A surface of short side chains and exposed backbone offers a binder little to grip: its nonpolar patches are small, and any polar group that gets buried needs a partner to replace the water it loses. That was the problem on this phage tail protein, where the site ran across strands and loops rich in alanine, threonine and valine.

The target sequence was: MAAKNETLINGVQLTASAVALYTSPVNGAGTRVVAFTATNSSAGTETYTLHVVPSGGSADSTNVLVKAKSLITNEDDEPVAIINHLIPPGGTISVLASTTLTIAVRASGIEFT

The starting minibinder, 89 residues long, was: DELLRVIDEIIRELGGSDKNTAGFFRDIKAFVLKSRSSEKARQFLEIFEINVKNMWRPHPELKDLFERFYELFIEKYGLEPKDDAFDDN

Predicted structure:
């Protein structure tokens, strides 16, 4: 089994829909999330919602890790709920914000093969 | 507007089977209707490019439609395509 340090999400603005920003390789052995940051650089208070979705699944209440957490202007967050979380092969990190293009996310971790 | 018609068809085809992808295209539609910003369009394109394989692989019959959206969106906003967006890998 090999482990590879990887940028999982390379700085991406969110939309208002929970779309996948990272998929763990289907041919691998999963991904451990090491770091995750959400930052609101917009002029108003916004929220973000974070899911770790199993392979073939959809973002829903059974896989939410952070639900509508408020960030004021220039506030950042490192949600403890995703740190060291295992994303199964084919699973995703799916994230959304209350307003499109107001919150940026970045993540890094270890892909196992 | 062909871009808007393609977006609407994607939303219609995904409807109840992939609500999150349909929602993403509703967000894009709202943006297309109200904005000419190439910088914001590029940010939507980055999200699409990260996701496109997750969008079309479960719906291989829609791959041509996603490709058409990509071409039209890039053309409308003068953006740069990513070479491997629609690779099977």
């Amino acid at each position: 089994m090999a482990a590879k340090n990887e940028t999982l999400i390379n700085g991406v603005q969110l939309t208002a829909s929970a779309v996948a920003l990272y998929t763990s390789p289907v041919n691998g052995a999963g991904t451990r999330v090491v770091a995750f940051t959400a930052t609101n650089s917009s002029a108003g208070t916004e929220t973000y919602t974070l899911h770790v979705v199993p392979s073939g699944g959809s973002a829903d209440s059974t896989n939410v890790l952070v639900k509508a957490k408020s960030l004021i202007t220039n506030e950042d967050d490192e949600p403890v709920a995703i740190i060291n979380h295992l994303i199964p092969p084919g699973g995703t990190i799916s994230v959304l914000a209350s307003t499109t293009l107001t919150i940026a996310v970045r993540a890094s971790g270890i892909e196992f093969t | 507007d062909e871009l808007l018609r393609v977006i609407d068809e994607i939303i219609r085809e995904l409807g109840g089977s992939d609500k999150n992808t349909a929602g993403f295209f509703r967000d894009i539609k709202a943006f297309v209707l109200k904005s000419r910003s190439s910088e914001k369009a590029r940010q939507f394109l980055e999200i699409f490019e990260i996701n496109v394989k997750n969008m079309w692989r479960p719906h291989p019959e829609l791959k041509d439609l996603f490709e058409r959206f990509y071409e039209l969106f890039i053309e409308k906003y003068g953006l740069e395509p990513k070479d491997d967006a629609f690779d099977d890998n």

All structures and binding outcomes here were predicted by computer, and none was measured.

The binder began with two helices against the target. From helix 2, Asn20, Gly23, Phe24 and Asp27 met the target loop running from Thr15 to Val19. From helix 3, Lys40 and Phe44 reached target Leu101, Ile47 and Ile50 rested on target Val12, and Asn51 and Asn54 made hydrogen bonds.

F24R made predicted binding far weaker than that of the starting design. Binder Phe24 had covered target Thr15 and Val19 and shared a backbone hydrogen bond with Ser17. With arginine, no reliable bound arrangement emerged, probably because a charged group was a poor substitute for a ring lying on methyl groups.

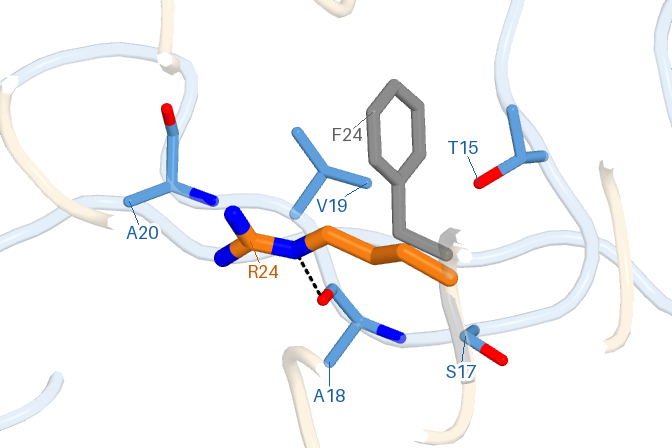
F24R is shown near target Thr15, Ser17 and Val19, with the old side chain gray, the new one orange and target residues blue. Only one of the repeated predictions is pictured each time, with dashes for its possible hydrogen bonds; the description keeps to bonds found in a majority of the models.

Carrying L45A, the binder was essentially unchanged in predicted binding. Neither leucine nor alanine at this helix 3 position kept a contact with the target, and the starting design was retained.

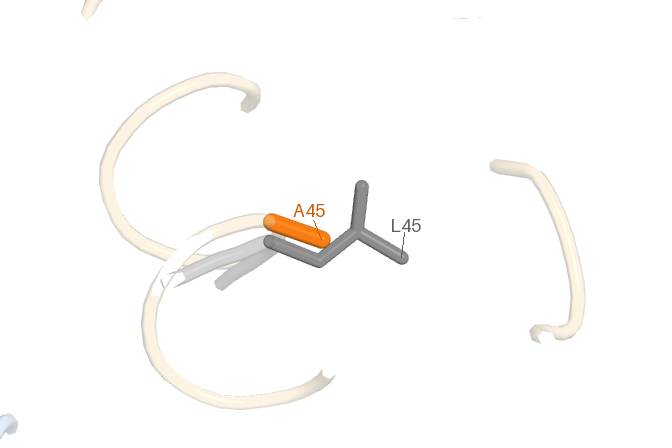
L45A is shown with no target residue close enough to draw.

Set against the starting design, the variant with N20H and F44N was predicted to be far inferior. Binder Asn20 had touched target Ala18, while Phe44 had lain across target Thr15, Thr100 and Leu101. The variant could not be placed with confidence, and either crowding at position 20 or lost nonpolar cover at 44 might have been responsible.

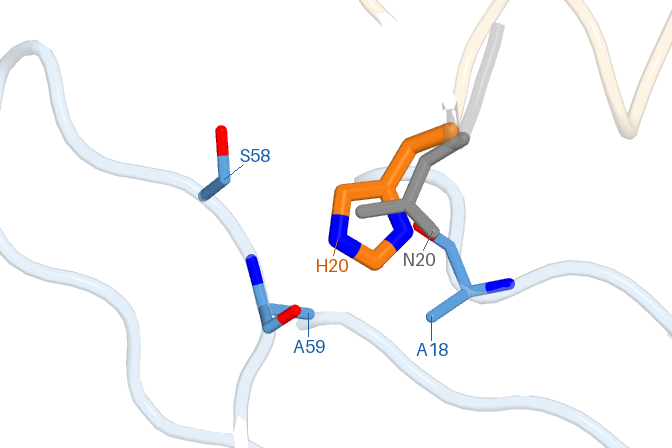
N20H is overlaid on the earlier pose beside target Ala18, Ser58 and Ala59.

I47V made modelled binding stronger. Shorter by one carbon, this helix 3 side chain exchanged its contact with target Val12 for one with Thr15, and binder Asp27 gained packing against target Ala16 and Thr100. The smaller residue may have let both helices settle closer to the loops. This became the best design so far, and Val47 was carried forward.

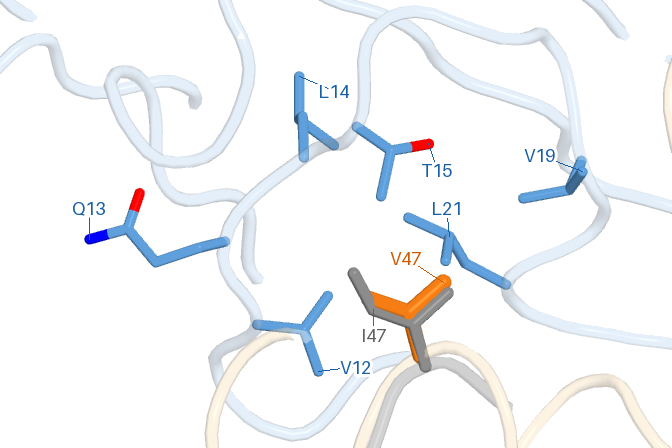
I47V is shown among target Val12, Thr15, Val19 and Leu21.

With N20R, the binder was greatly impaired in predicted binding relative to the best design so far. Binder Asn20 had fitted against target Ala18, whereas arginine left the binding mode uncertain. A long, charged side chain was perhaps hard to accommodate beside that small methyl group.

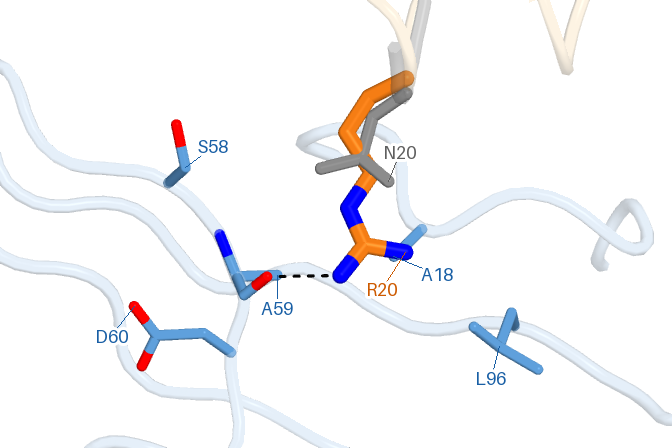
N20R is shown near target Ala18, Ala59 and Asp60.

The F24Q variant was computed to bind less well than the best design so far. Binder Gln24 kept the contact with target Val19 but lost Thr15 and the backbone hydrogen bond to Ser17. Elsewhere, binder Val47 picked up target Val19, and binder Asn51 stopped packing against target Ala20. Taken with arginine, this suggested that position 24 preferred a broad nonpolar face and tolerated neutral polarity better than charge.

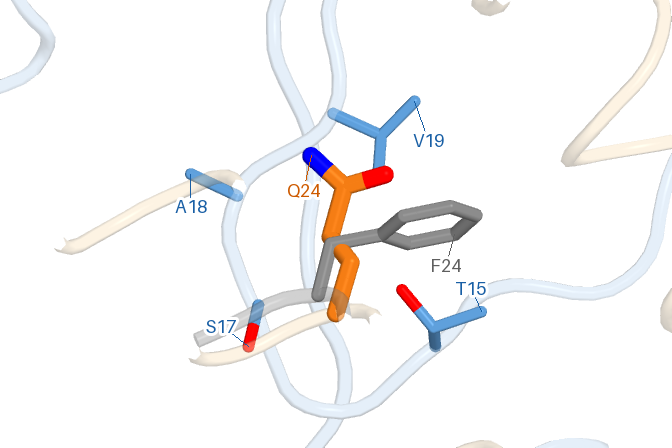
F24Q is shown beside target Thr15, Ser17, Ala18 and Val19.

D27H made predicted binding much weaker. On helix 2, Asp27 had hydrogen-bonded to the backbone of target Ala16 and Ser17 and to the Ser17 side chain. A compact carboxylate can accept several such bonds at once. Histidine presumably could not match that geometry, and no convincing complex was obtained.

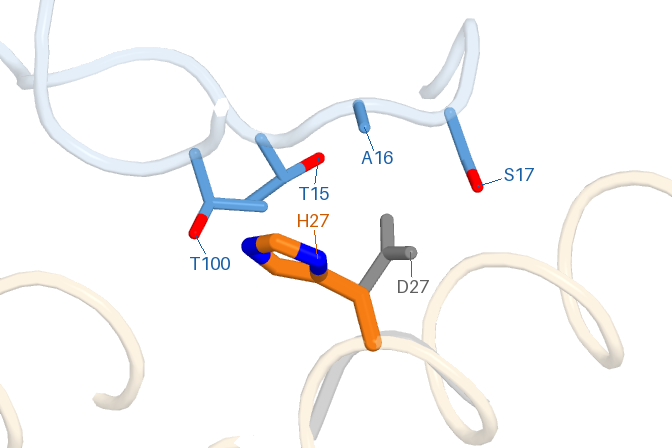
D27H is overlaid on the earlier pose near target Ala16, Ser17 and Thr100.

Carrying N20M and D27W, the binder was severely impaired in modelled binding and had no dependable placement. Methionine replaced the asparagine beside target Ala18, and a bulky indole replaced the carboxylate holding target Ala16 and Ser17. Both positions had already been sensitive to single changes, so either could have contributed.

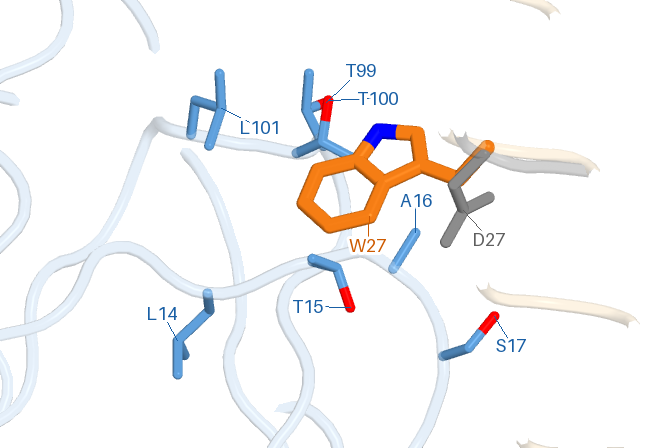
D27W is overlaid on the earlier pose near target Ala16, Ser17, Thr100 and Leu101.

Compared with the best design so far, the variant with Q43L and I50V was far inferior in predicted binding. On helix 3, Gln43 had lain against target Gln13 and Leu101, and Ile50 against the target's strand residues Val12 and Leu21. The changes removed an amide and shortened a nonpolar side chain, and it was unclear which left the complex poorly defined.

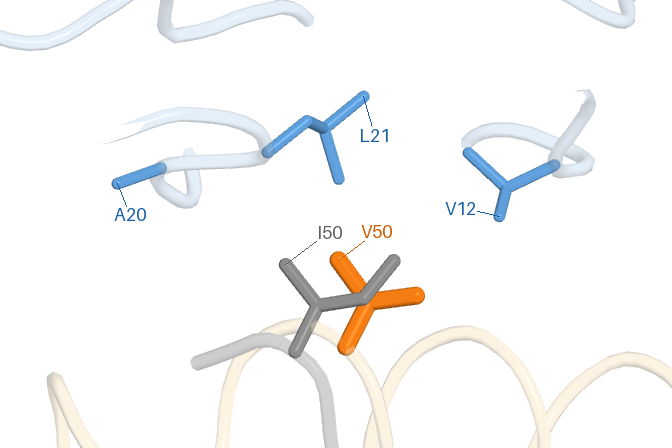
I50V is shown beside target Val12, Ala20 and Leu21.

Together, D27Y and F44Q made computed binding far weaker, with no trustworthy fit. Tyrosine removed the binder carboxylate that had held target Ala16 and Ser17, while glutamine put an amide where a ring had covered target Thr15, Thr100 and Leu101. Either loss might have sufficed.

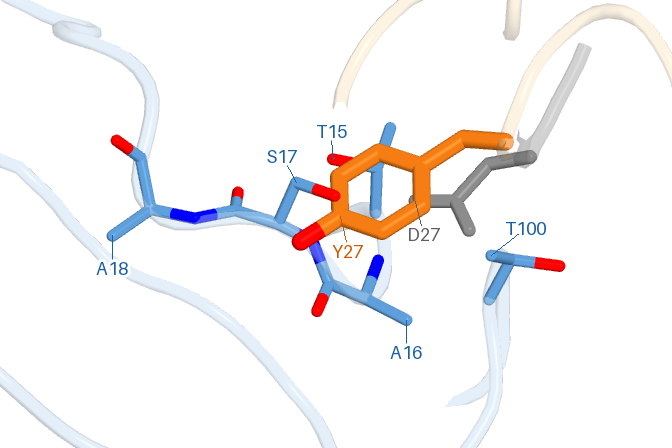
D27Y is overlaid on the earlier pose beside target Ala16, Ser17 and Thr100.

Carrying P58A, the binder was improved in predicted binding. Neither residue at this helix 3 position held a contact with the target, so the contacts did not explain the gain. Alanine generally suits a helix better than proline, which made an effect on the binder's own shape plausible. Ala58 joined Val47 in the best design so far.

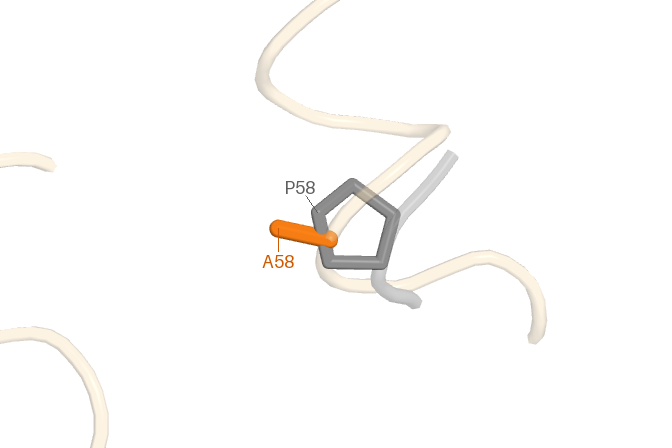
P58A is shown with no target residue within drawing distance.

Against that design, the V47Q variant was predicted to be far inferior. Binder Val47 had rested on target Thr15, but glutamine gave no clear bound position. Since valine had also outperformed isoleucine, this spot seemed to suit a compact nonpolar group, and glutamine was both longer and polar.

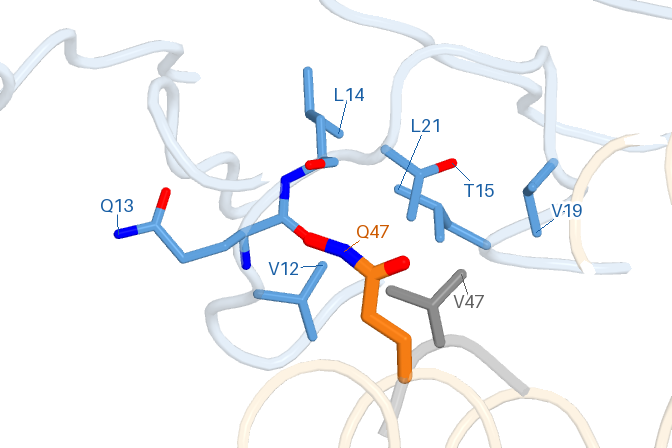
V47Q is shown among target Val12, Thr15, Val19 and Leu21.

Q43T with F44Y made modelled binding much weaker and left the docking uncertain. These helix 3 neighbours had together covered target Gln13, Thr15, Thr100 and Leu101. Threonine may have been too short to reach, or the tyrosine hydroxyl may have lacked room or a partner; the paired changes could not distinguish these explanations.

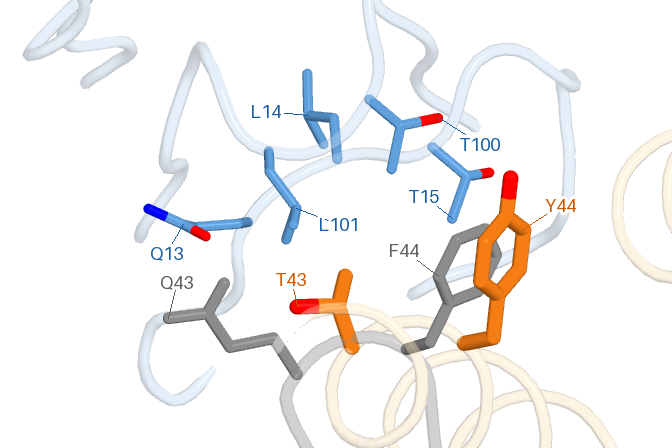
F44Y and Q43T are shown near target Gln13, Thr15, Thr100 and Leu101.

With T21Y and N54L, the binder was improved in computed binding. On helix 2, Thr21 had made no lasting contact, whereas Tyr21 reached target Val19. On helix 3, Leu54 gave up the asparagine's hydrogen bond to target Thr23 and only grazed Ala20, Thr23 and Thr92. Aromatic cover for the valine was a plausible benefit, although neither change was tested alone. Both were carried forward.

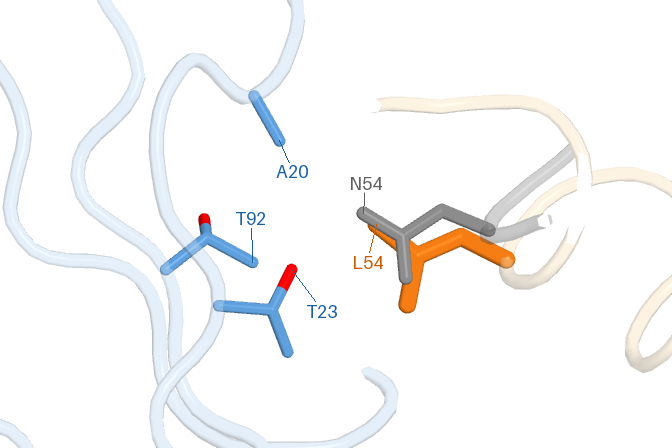
N54L is shown beside target Ala20, Thr23 and Thr92.

The D88N variant was practically indistinguishable from this new best design in predicted binding. The change removed a charge from a binder loop position that engaged the target in neither form, and it was not kept.

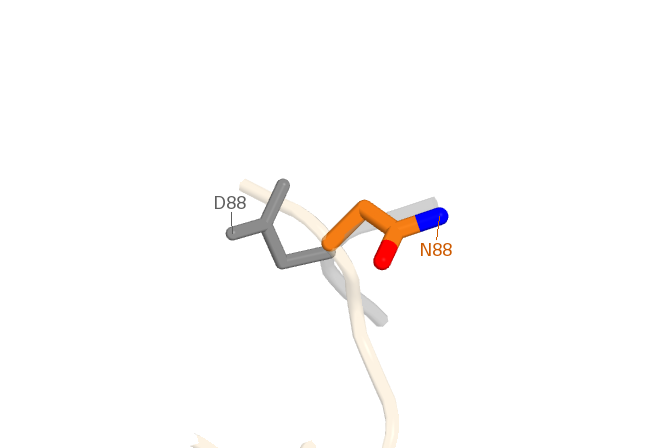
D88N is shown with no target residue near enough to include.

N51H made predicted binding far weaker. From helix 3, Asn51 had nestled against target Val19 and Ala20 and hydrogen-bonded to the Ala20 backbone. Histidine yielded no credible complex, perhaps because its larger ring could not make that bond within the same space.

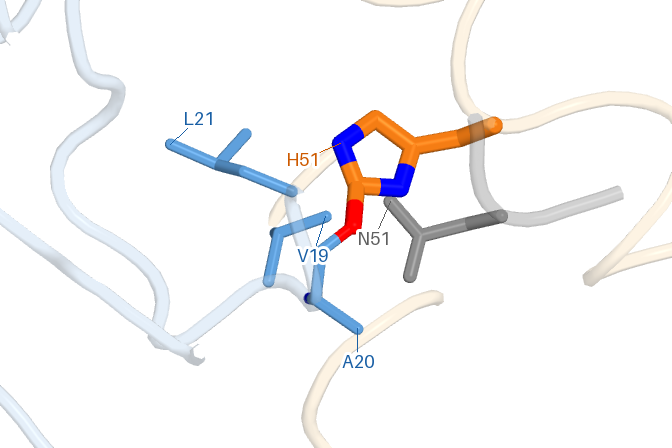
N51H is shown beside target Val19, Ala20 and Leu21.

Carrying E13R, the binder was about unchanged in modelled binding. The change reversed a charge on helix 1, where neither side chain had a consistent partner on the target. Glu13 stayed in place.

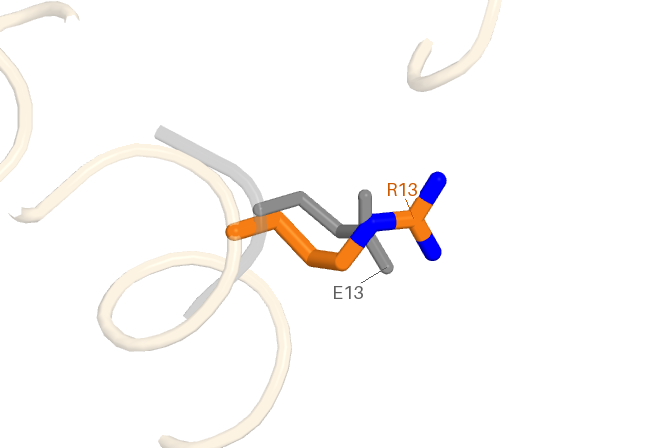
E13R is shown with no target residue close enough to draw.

Set against the best design so far, the variant with F44L and E61K was superior in predicted binding. Binder Leu44 only brushed target Thr15, Thr100 and Leu101, where phenylalanine had packed, and binder Asp27 lost its contact with target Thr100. Position 61, on helix 4, had no persistent target contact with either charge. The lighter contacts did not explain the gain, and neither change could be credited alone. Both were kept.

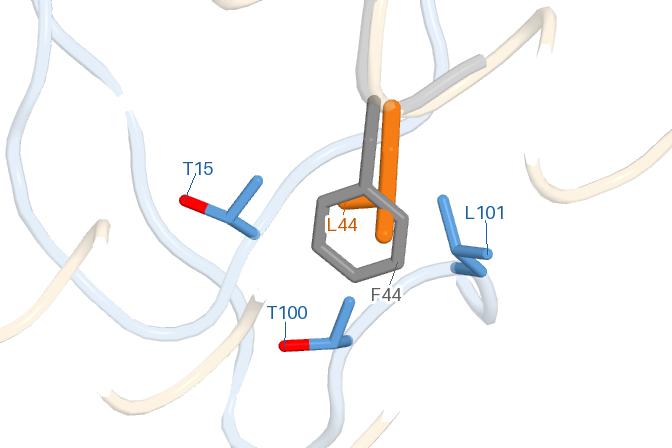
F44L is shown beside target Thr15, Thr100 and Leu101.

A41G made no appreciable difference to predicted binding. It removed a methyl group from a helix 3 position that had no stable hold on the target before or after, and it was not adopted.

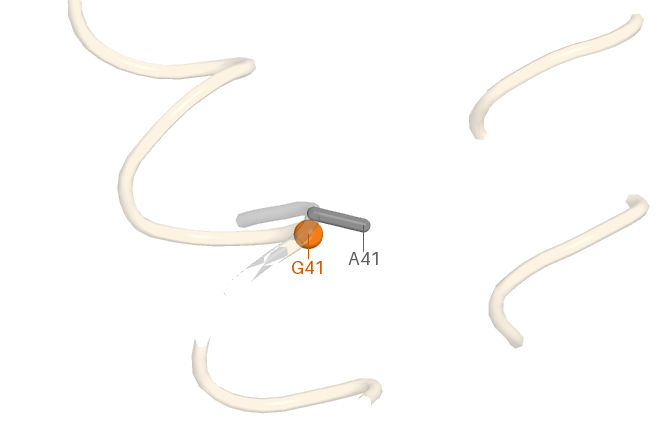
A41G is shown with no target residue within drawing distance.

The best design overall combined T21Y, F44L, I47V, N54L, P58A and E61K. It was predicted to bind far better than the starting design, with a confidently modelled interface.

Its sequence was: DELLRVIDEIIRELGGSDKNYAGFFRDIKAFVLKSRSSEKARQLLEVFEINVKLMWRAHPKLKDLFERFYELFIEKYGLEPKDDAFDDN

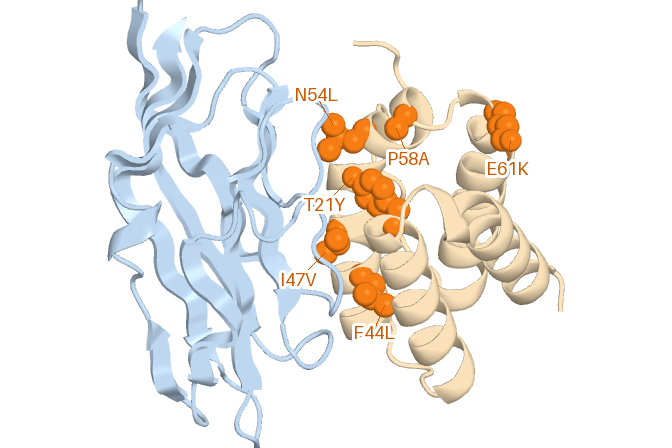
The whole final complex is shown with the target pale blue, the binder pale orange and the side chains that differ from the start as orange spheres.

The predictions favored compact polar side chains where the binder met the target's backbone: Asp27 against target Ala16 and Ser17, and Asn51 against target Ala20. They also favored keeping binder Asn20 beside target Ala18, while binder Gly23 and Phe24 supplied backbone hydrogen bonds to target Ser17.

Around these bonds, the favored surface was mostly nonpolar. Binder Phe24 covered target Thr15 and Val19, with Tyr21 alongside on the same valine. The small binder Val47 fitted against target Thr15, and binder Ile50 spanned target Val12 and Leu21. Binder Phe31 and Lys40 lay against target Leu101, and binder Gln43 against target Gln13. Position 44 accommodated phenylalanine or leucine; designs with asparagine, glutamine or tyrosine there fared badly, though each carried a second change.

The predictions argued against rings at binder positions 27 and 51, polar or charged replacements at 24 and 47, and arginine at 20, and they suggested caution at 43 and 50. What they favored on this target was small, well-placed hydrogen-bonding groups surrounded by nonpolar side chains sized to fit.